Target, a bacterial polymerase beta nucleotidyltransferase domain-containing protein: MFGLSEQTLAAIHACLQQHPEIVWAKIYGSRAKGNYERGSDIDLAFSSPTDISATLLAALDELPTPYLFDVTHYESLKHEELKEHIDRVGVVFYQRDDGASR

Starting design, a 77-residue minibinder: SRRAYLRARIRFLRRLWRQAKRNSWEYSDLAREARAEGDSPEHRLQAAIYEDRSEENARLQDDFRNMIEALRRELRQ

Structure prediction before any mutation:
Amino acid sequence: MFGLSEQTLAAIHACLQQHPEIVWAKIYGSRAKGNYERGSDIDLAFSSPTDISATLLAALDELPTPYLFDVTHYESLKHEELKEHIDRVGVVFYQRDDGASR
Amino acid sequence: SRRAYLRARIRFLRRLWRQAKRNSWEYSDLAREARAEGDSPEHRLQAAIYEDRSEENARLQDDFRNMIEALRRELRQ
Repeated sequence: MFGLSEQTLAAIHACLQQHPEIVWAKIYGSRAKGNYERGSDIDLAFSSPTDISATLLAALDELPTPYLFDVTHYESLKHEELKEHIDRVGVVFYQRDDGASR
Repeated sequence: SRRAYLRARIRFLRRLWRQAKRNSWEYSDLAREARAEGDSPEHRLQAAIYEDRSEENARLQDDFRNMIEALRRELRQ
């Protein structure tokens, strides 16, 4: 899945769950397209009311993985090109438990 | 300390890595836009220039990634 082990995916997912303000997260870039290379970054975009990207990146970098994370706060994006890319190719990886989505 | 130094170097290189990645994408889009404007020799030249800049930034991105990975390996020792 995305060229990542289940242990890696579970670790990332657990890390995201520790930040309740995160509404969803998507993997994008080469791993979302299935066109990944050995050592490719993990490109994550997340949605939240506040930009916690620095905190989230620090937490992800502490995970015992060999990967380099690129973390982007979706609502803060100024580059329409990157936003369109995330919308088009991004795969929802995490979604907050909203109880009723309402 | 050496660990603090390595961490600061990694933070700095991570900023450069991200900027090179975004530059590469921006130049790729500019090349695409130049080709869409027409197919004259001038349009083809402009697109080629943007493609070259895009590739240059992609190489920088790879170089910065390799440097970061080497420093992370040192932190684990």

The site combines an acidic patch on the target (D41, D43, D70), a strand carrying L68 and F69, and a loop and helix running from H79 to H85. The binder's first helix supplies most of the starting contacts, while its second reaches target D41 and the T65 to L68 stretch.

All structures, and all judgments of whether binding rises, falls or holds, are computed rather than measured. Each variant is built on and compared with the parent, meaning the best design so far.

## Variant 1: K21->Y

Binder K21, in the first helix, forms salt bridges with target D41, D43 and D70. The K21->Y variant is predicted to bind less avidly than the parent. It has no reliable placement on the target, probably because a neutral ring cannot replace a positive charge among clustered carboxylates.

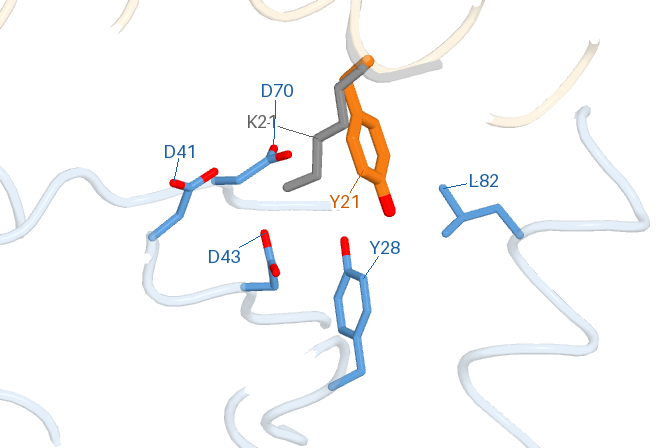
K21->Y laid onto the parent's pose, with the old side chain gray, the new one orange, and target Y28, D41, D43, D70 and L82 blue. In every panel, a dashed line is a polar contact in that particular model; the text goes by what most predictions agree on, which may be fewer bonds.

## Variant 2: R14->H + R18->K

In the first helix, binder R14 lies against target L57 and L68, pairs with D61 and hydrogen-bonds to the F69 backbone, while binder R18 pairs with target D70. With R14->H + R18->K, modelled binding is about as strong as before, and the parent stays.

H14 keeps all but the salt bridge, and K18 holds target D70 while adding a hydrogen bond to the V71 backbone. The loss and gain may offset each other.

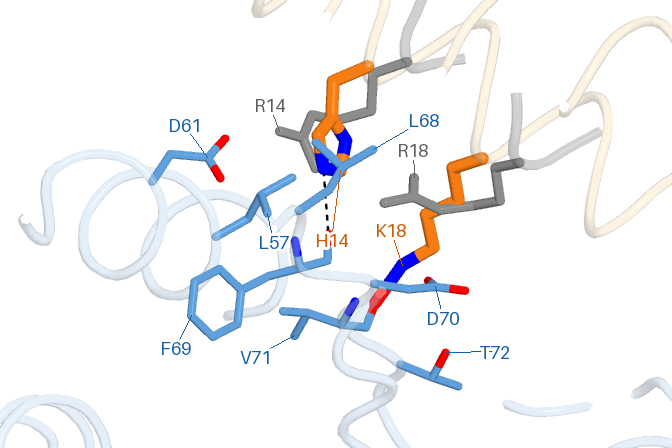
R14->H + R18->K with target L57, D61, L68, F69, D70 and V71.

## Variant 3: W17->R

Binder W17, in the first helix, rests on target D41, L68 and D70. If the binder acquires W17->R, the complex is expected to be less stable. No convincing bound arrangement emerges, suggesting that arginine does not make up for the lost ring packing here, despite the nearby acids.

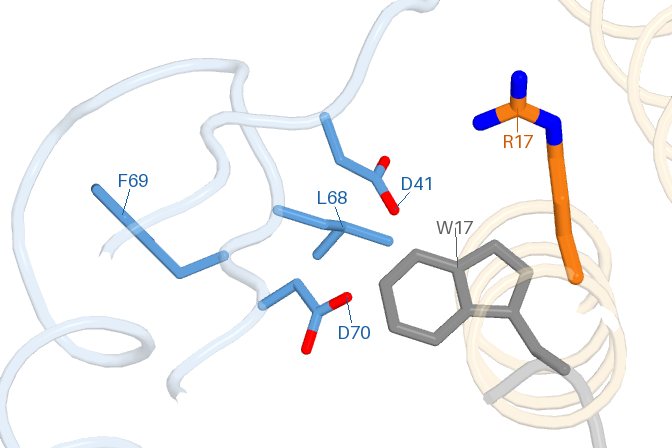
W17->R with target D41, L68, F69 and D70.

## Variant 4: R14->E

This substitution reverses the charge of binder R14, the partner of target D61. The R14->E variant is predicted to bind less avidly than the parent. Its position is uncertain, but repulsion between the new glutamate and that aspartate is a plausible cause.

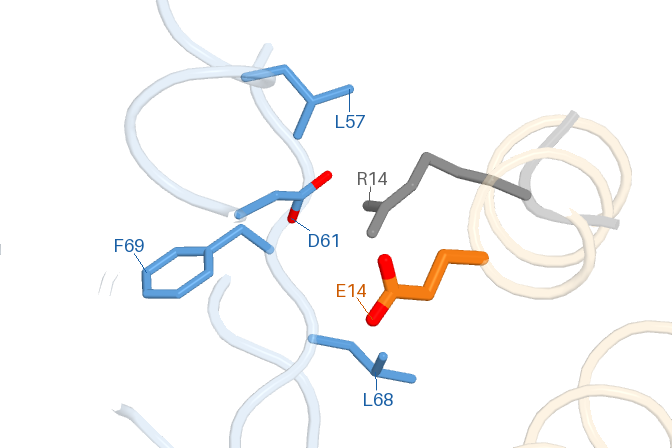
R14->E beside target L57, D61, L68 and F69.

## Variant 5: R14->E + E69->P

The same reversal opposite target D61 comes with a proline at binder E69, a second-helix residue that grazes target G39. In the calculation, this binder binds more weakly than the parent and lacks a well-defined placement. Proline can disrupt a helix, though R14->E is already unfavorable alone.

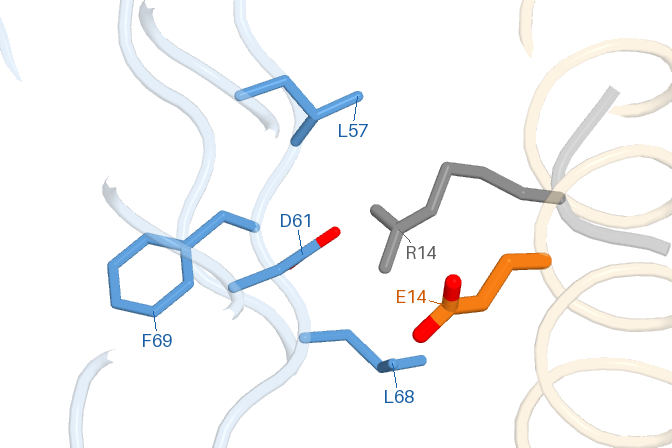
The R14->E substitution of this pair, with target L57, D61, L68 and F69.

## Variant 6: R18->E + K21->I

Binder R18 and K21 both pair with target D70, and the lysine also reaches target D41 and D43. With R18->E + K21->I, the complex is expected to lose stability. The new contacts cannot be assigned, but removing positive charges and adding a negative one probably suits the acidic patch poorly.

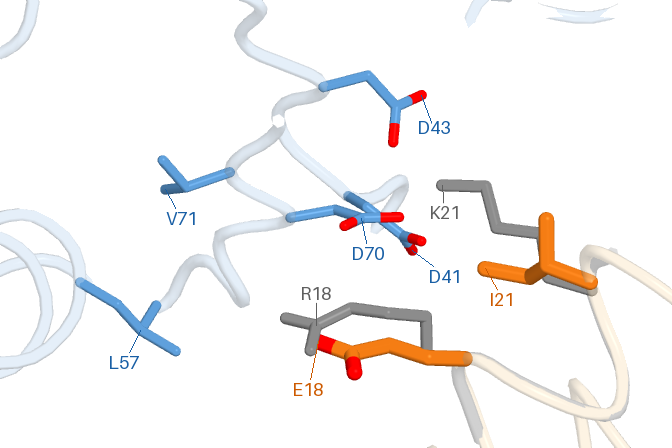
R18->E + K21->I laid onto the parent's pose, near target D41, D43 and D70.

## Variant 7: R65->K + R72->L

On the second helix, binder R65 pairs with target D41, and binder R72 hydrogen-bonds to the target backbone at T65 and Y67. The R65->K + R72->L variant is predicted to bind less avidly than the parent, and its docking is unresolved. Leucine's side chain cannot donate those hydrogen bonds, and lysine has less reach than arginine, so either could contribute.

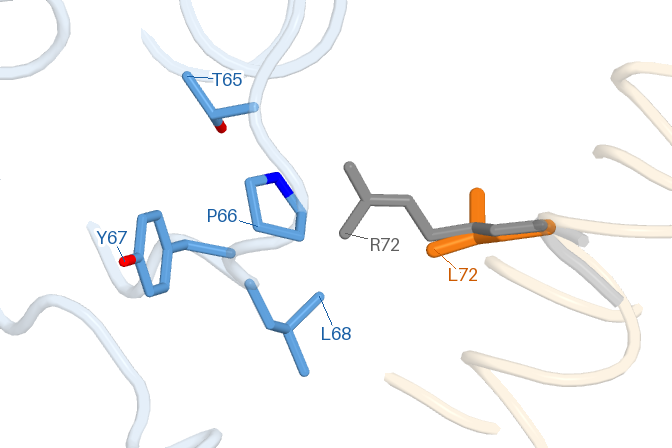
R72->L laid onto the parent's pose, beside target T65, P66, Y67 and L68.

## Variant 8: E26->D + R72->A

Binder E26, in the first helix, hydrogen-bonds to target H79, while binder R72 holds the target backbone at T65 and Y67. Shortening both through E26->D + R72->A gives weaker computed binding. There is no dependable structure to inspect, but both side chains may now fall short of their partners.

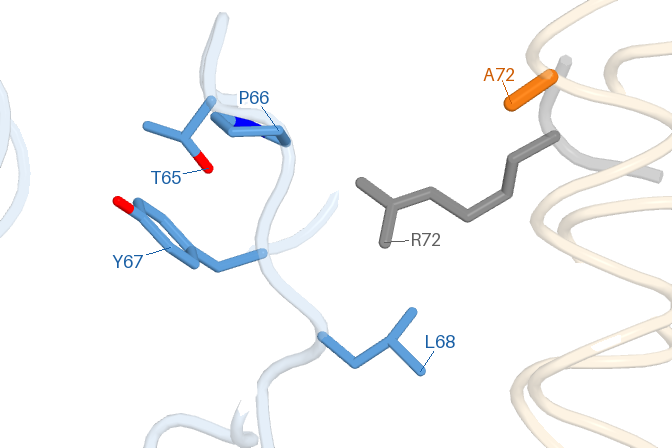
R72->A with target T65, P66, Y67 and L68.

## Variant 9: D29->V

Binder D29, in the first helix, makes only glancing contact with target E81. Given D29->V, the complex is predicted to be less stable, and no clear binding mode appears. That faint contact does not explain the result, although valine's modest helix propensity might play a part.

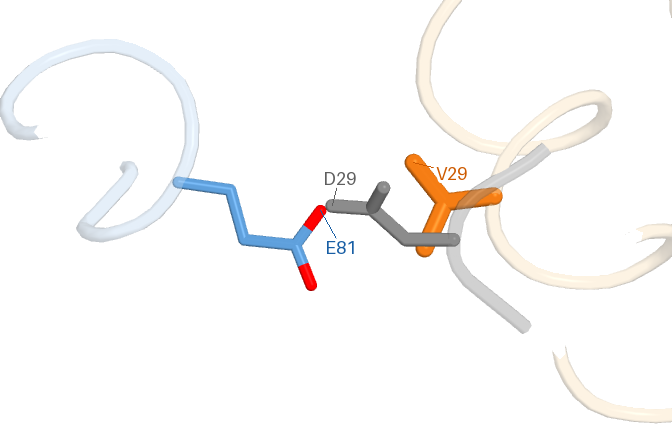
D29->V next to target E81.

## Variant 10: E26->K + E69->R

Binder E26 hydrogen-bonds to target H79, and binder E69 brushes target G39. The E26->K + E69->R variant is expected to bind about as well as the parent, which is retained.

K26 finds no lasting partner, and R69 only skims target G39, S40 and P66. Binder Q61 gains a hydrogen bond to target D41, and binder R65 gains contact with target L68 as binder R14 loses it. Extra positive charge apparently offers little without a well-placed partner.

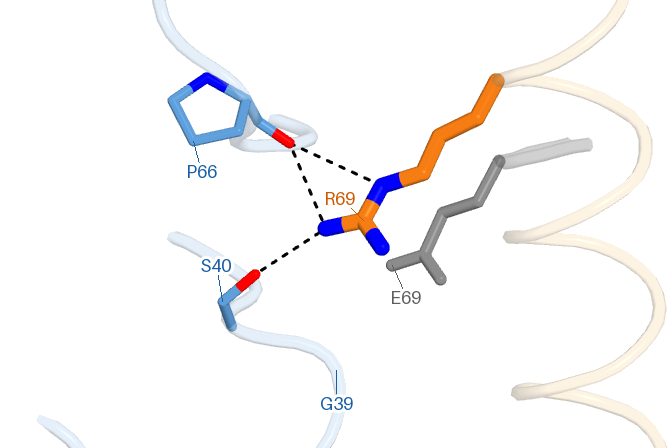
E69->R with target G39, S40 and P66.

## Variant 11: W17->E

Here an acid replaces binder W17, which covers target D41, L68 and D70. Modelled with W17->E, the binder binds more weakly than the parent and cannot be placed with confidence. The likely costs are lost packing and a negative charge close to the target's aspartates.

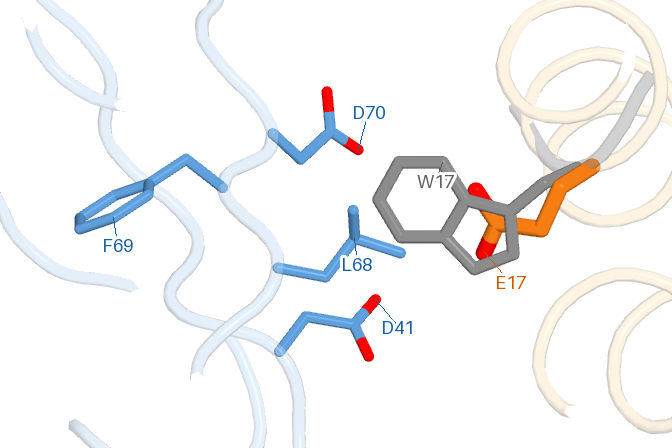
W17->E laid onto the parent's pose, with target D41, L68, F69 and D70.

## Variant 12: R22->M + E69->W

Binder R22, in the first helix, hardly reaches target T72 and L82, and binder E69 is similarly marginal at target G39. With R22->M + E69->W, the complex is predicted to be more stable, and this becomes the parent.

M22 settles against target H79 and L82, and W69 against target P66 and Y67. Binder K21 also gains a hydrogen bond to target Y28, and binder W25 extends onto target H79 and E81. Turning loose charged contacts into nonpolar packing probably helps, though neither substitution can be credited alone.

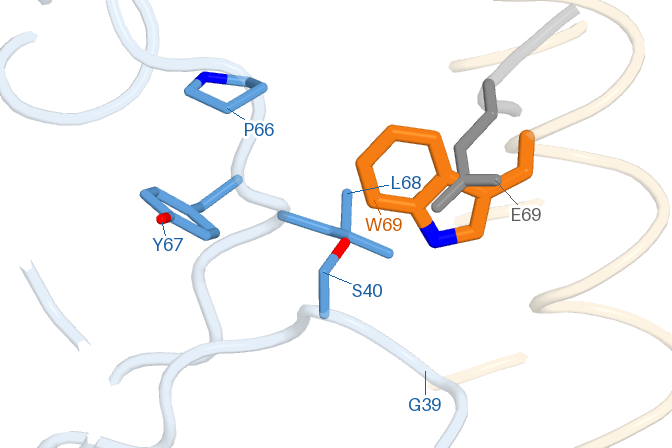
E69->W with target G39, S40, P66, Y67 and L68.

## Variant 13: W25->F + E26->L

In this parent, binder W25 lies across target H79, E81, L82 and H85, while binder E26 just grazes target H79. The W25->F + E26->L variant is predicted to bind less avidly than the parent.

F25 contacts target Y28, G29 and H85, and L26 meets target E81. Despite added packing elsewhere, binder K21 loses its hydrogen bond to target Y28, and binder D29 loses its hold on target H79 and the E80 backbone. The pair may seat the helix less well against that loop.

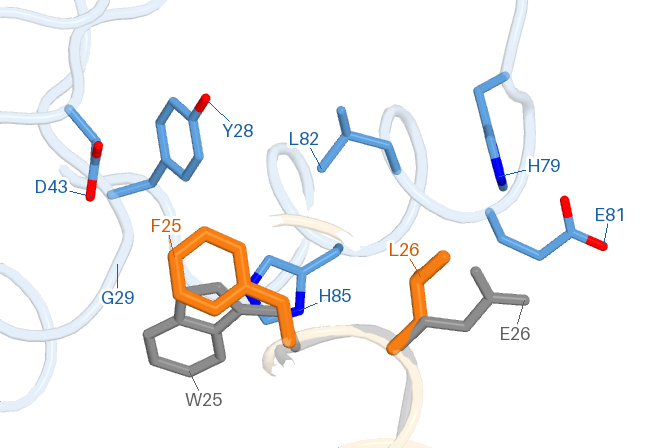
W25->F + E26->L, with the parent laid onto the new pose, near target Y28, G29, H79, E81, L82 and H85.

## Variant 14: W17->H + D29->E

Binder W17 contacts target D41 and L68 through D70. Binder D29 now sits against target H79 and E80 and hydrogen-bonds to the E80 and E81 backbone, close to E81's like charge. With W17->H + D29->E, computed binding is far weaker than the parent's.

No trustworthy complex emerges. Histidine covers less surface than tryptophan, and the longer glutamate may spoil the backbone hydrogen bonds, but the effects cannot be separated.

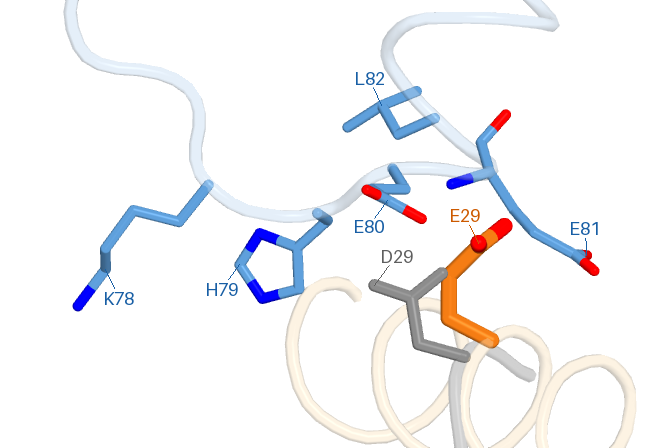
D29->E laid onto the parent's pose, with target K78 through L82.

## Variant 15: W17->K

Binder W17 again starts against target D41, L68, F69 and D70. Assuming the binder acquires W17->K, the complex is predicted to be far more stable. This becomes the parent, with M22 and W69 carried along.

K17 trades the ring's packing for a salt bridge with target D41, and binder R65 switches from that aspartate to target E37. The gain may come from spreading the charge pairing across more of the target's acids. Charge alone seems insufficient, since arginine fares worse at this position in the starting design; side-chain shape or the different parent could account for that.

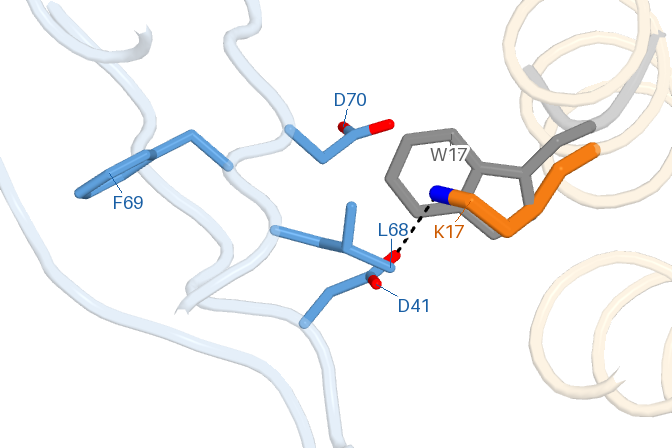
W17->K with target D41, L68, F69 and D70.

## Variant 16: R14->H + W69->F

Binder R14 engages target D61, L68 and the F69 backbone. Binder W69 now rests on target G39 and L68 and hydrogen-bonds to the G39 backbone. The R14->H + W69->F variant is expected to bind less avidly than the parent.

Both new rings keep the packing but lose the polar contacts, which probably explains the drop. H14 is tolerated alongside K18 in variant 2, but there it retains the backbone hydrogen bond.

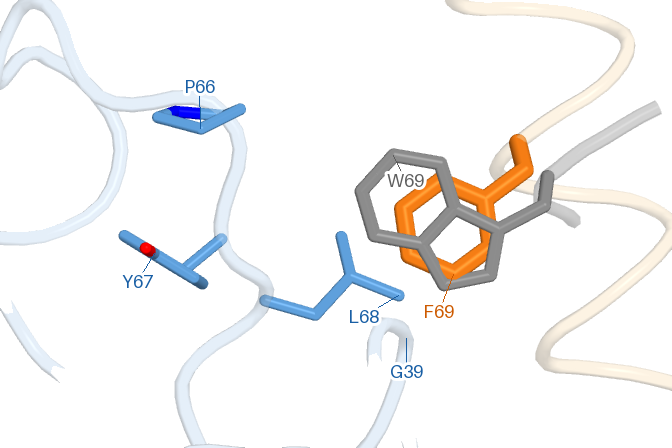
W69->F with target G39, P66, Y67 and L68.

## Variant 17: R18->K + Q61->M

Binder R18 pairs with target D70 and hydrogen-bonds to T72 and the V71 backbone. Binder Q61, in the second helix, lightly touches target D41. Evaluated with R18->K + Q61->M, the binder is predicted to bind far more weakly than the parent.

K18 keeps the same interactions, and M61 has no persistent target contact. These contacts do not explain so large a loss.

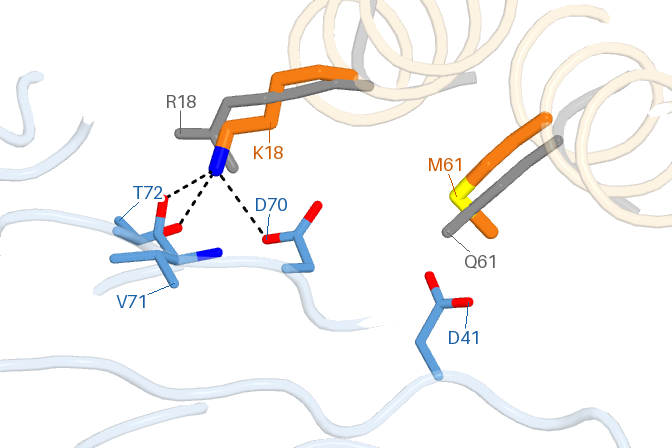
R18->K + Q61->M with target D41, D70, V71 and T72.

## The best design and what the target favors

The best design is variant 15, which carries W17->K + R22->M + E69->W and is predicted to bind far better than the start, with a confidently modelled interface.

Its sequence: SRRAYLRARIRFLRRLKRQAKMNSWEYSDLAREARAEGDSPEHRLQAAIYEDRSEENARLQDDFRNMIWALRRELRQ

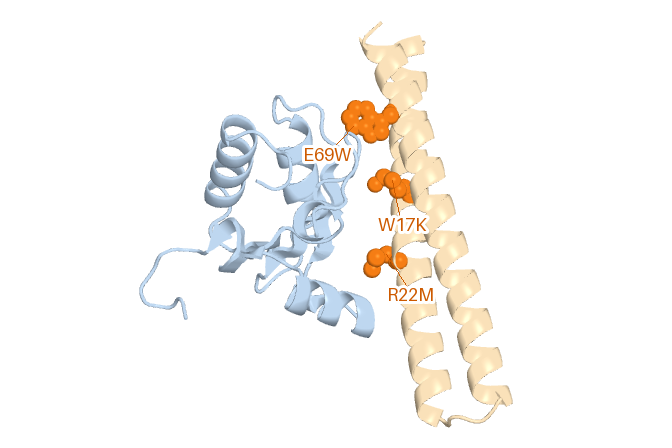
The whole final complex, with the target pale blue, the binder pale orange and the side chains that differ from the start as orange spheres.

The predictions favor a positive face on the binder's first helix: R14 for target D61, K17 for target D41, R18 for target D70, and K21 for target D43 and D70. Binder R65 extends the pairing to target E37. At position 17, the evidence supports lysine specifically, in a binder that already has M22 and W69.

Around those charges, the models prefer large, mostly nonpolar side chains and hydrogen bonds to the target backbone. Binder M22 and W25 cover the target's H79 and L82 region, where binder D29 holds the backbone and binder R32 pairs with target E81 and E84. On the second helix, binder I68, W69 and R72 gather around target L68, with the tryptophan and arginine also bonding to the backbone.

The predictions argue against acids at binder positions 14 and 17, tyrosine at 21 and valine at 29. Less directly, because the evidence comes from paired substitutions, they also discourage an acid at 18, methionine at 61, and smaller replacements for W25, W69 or R72.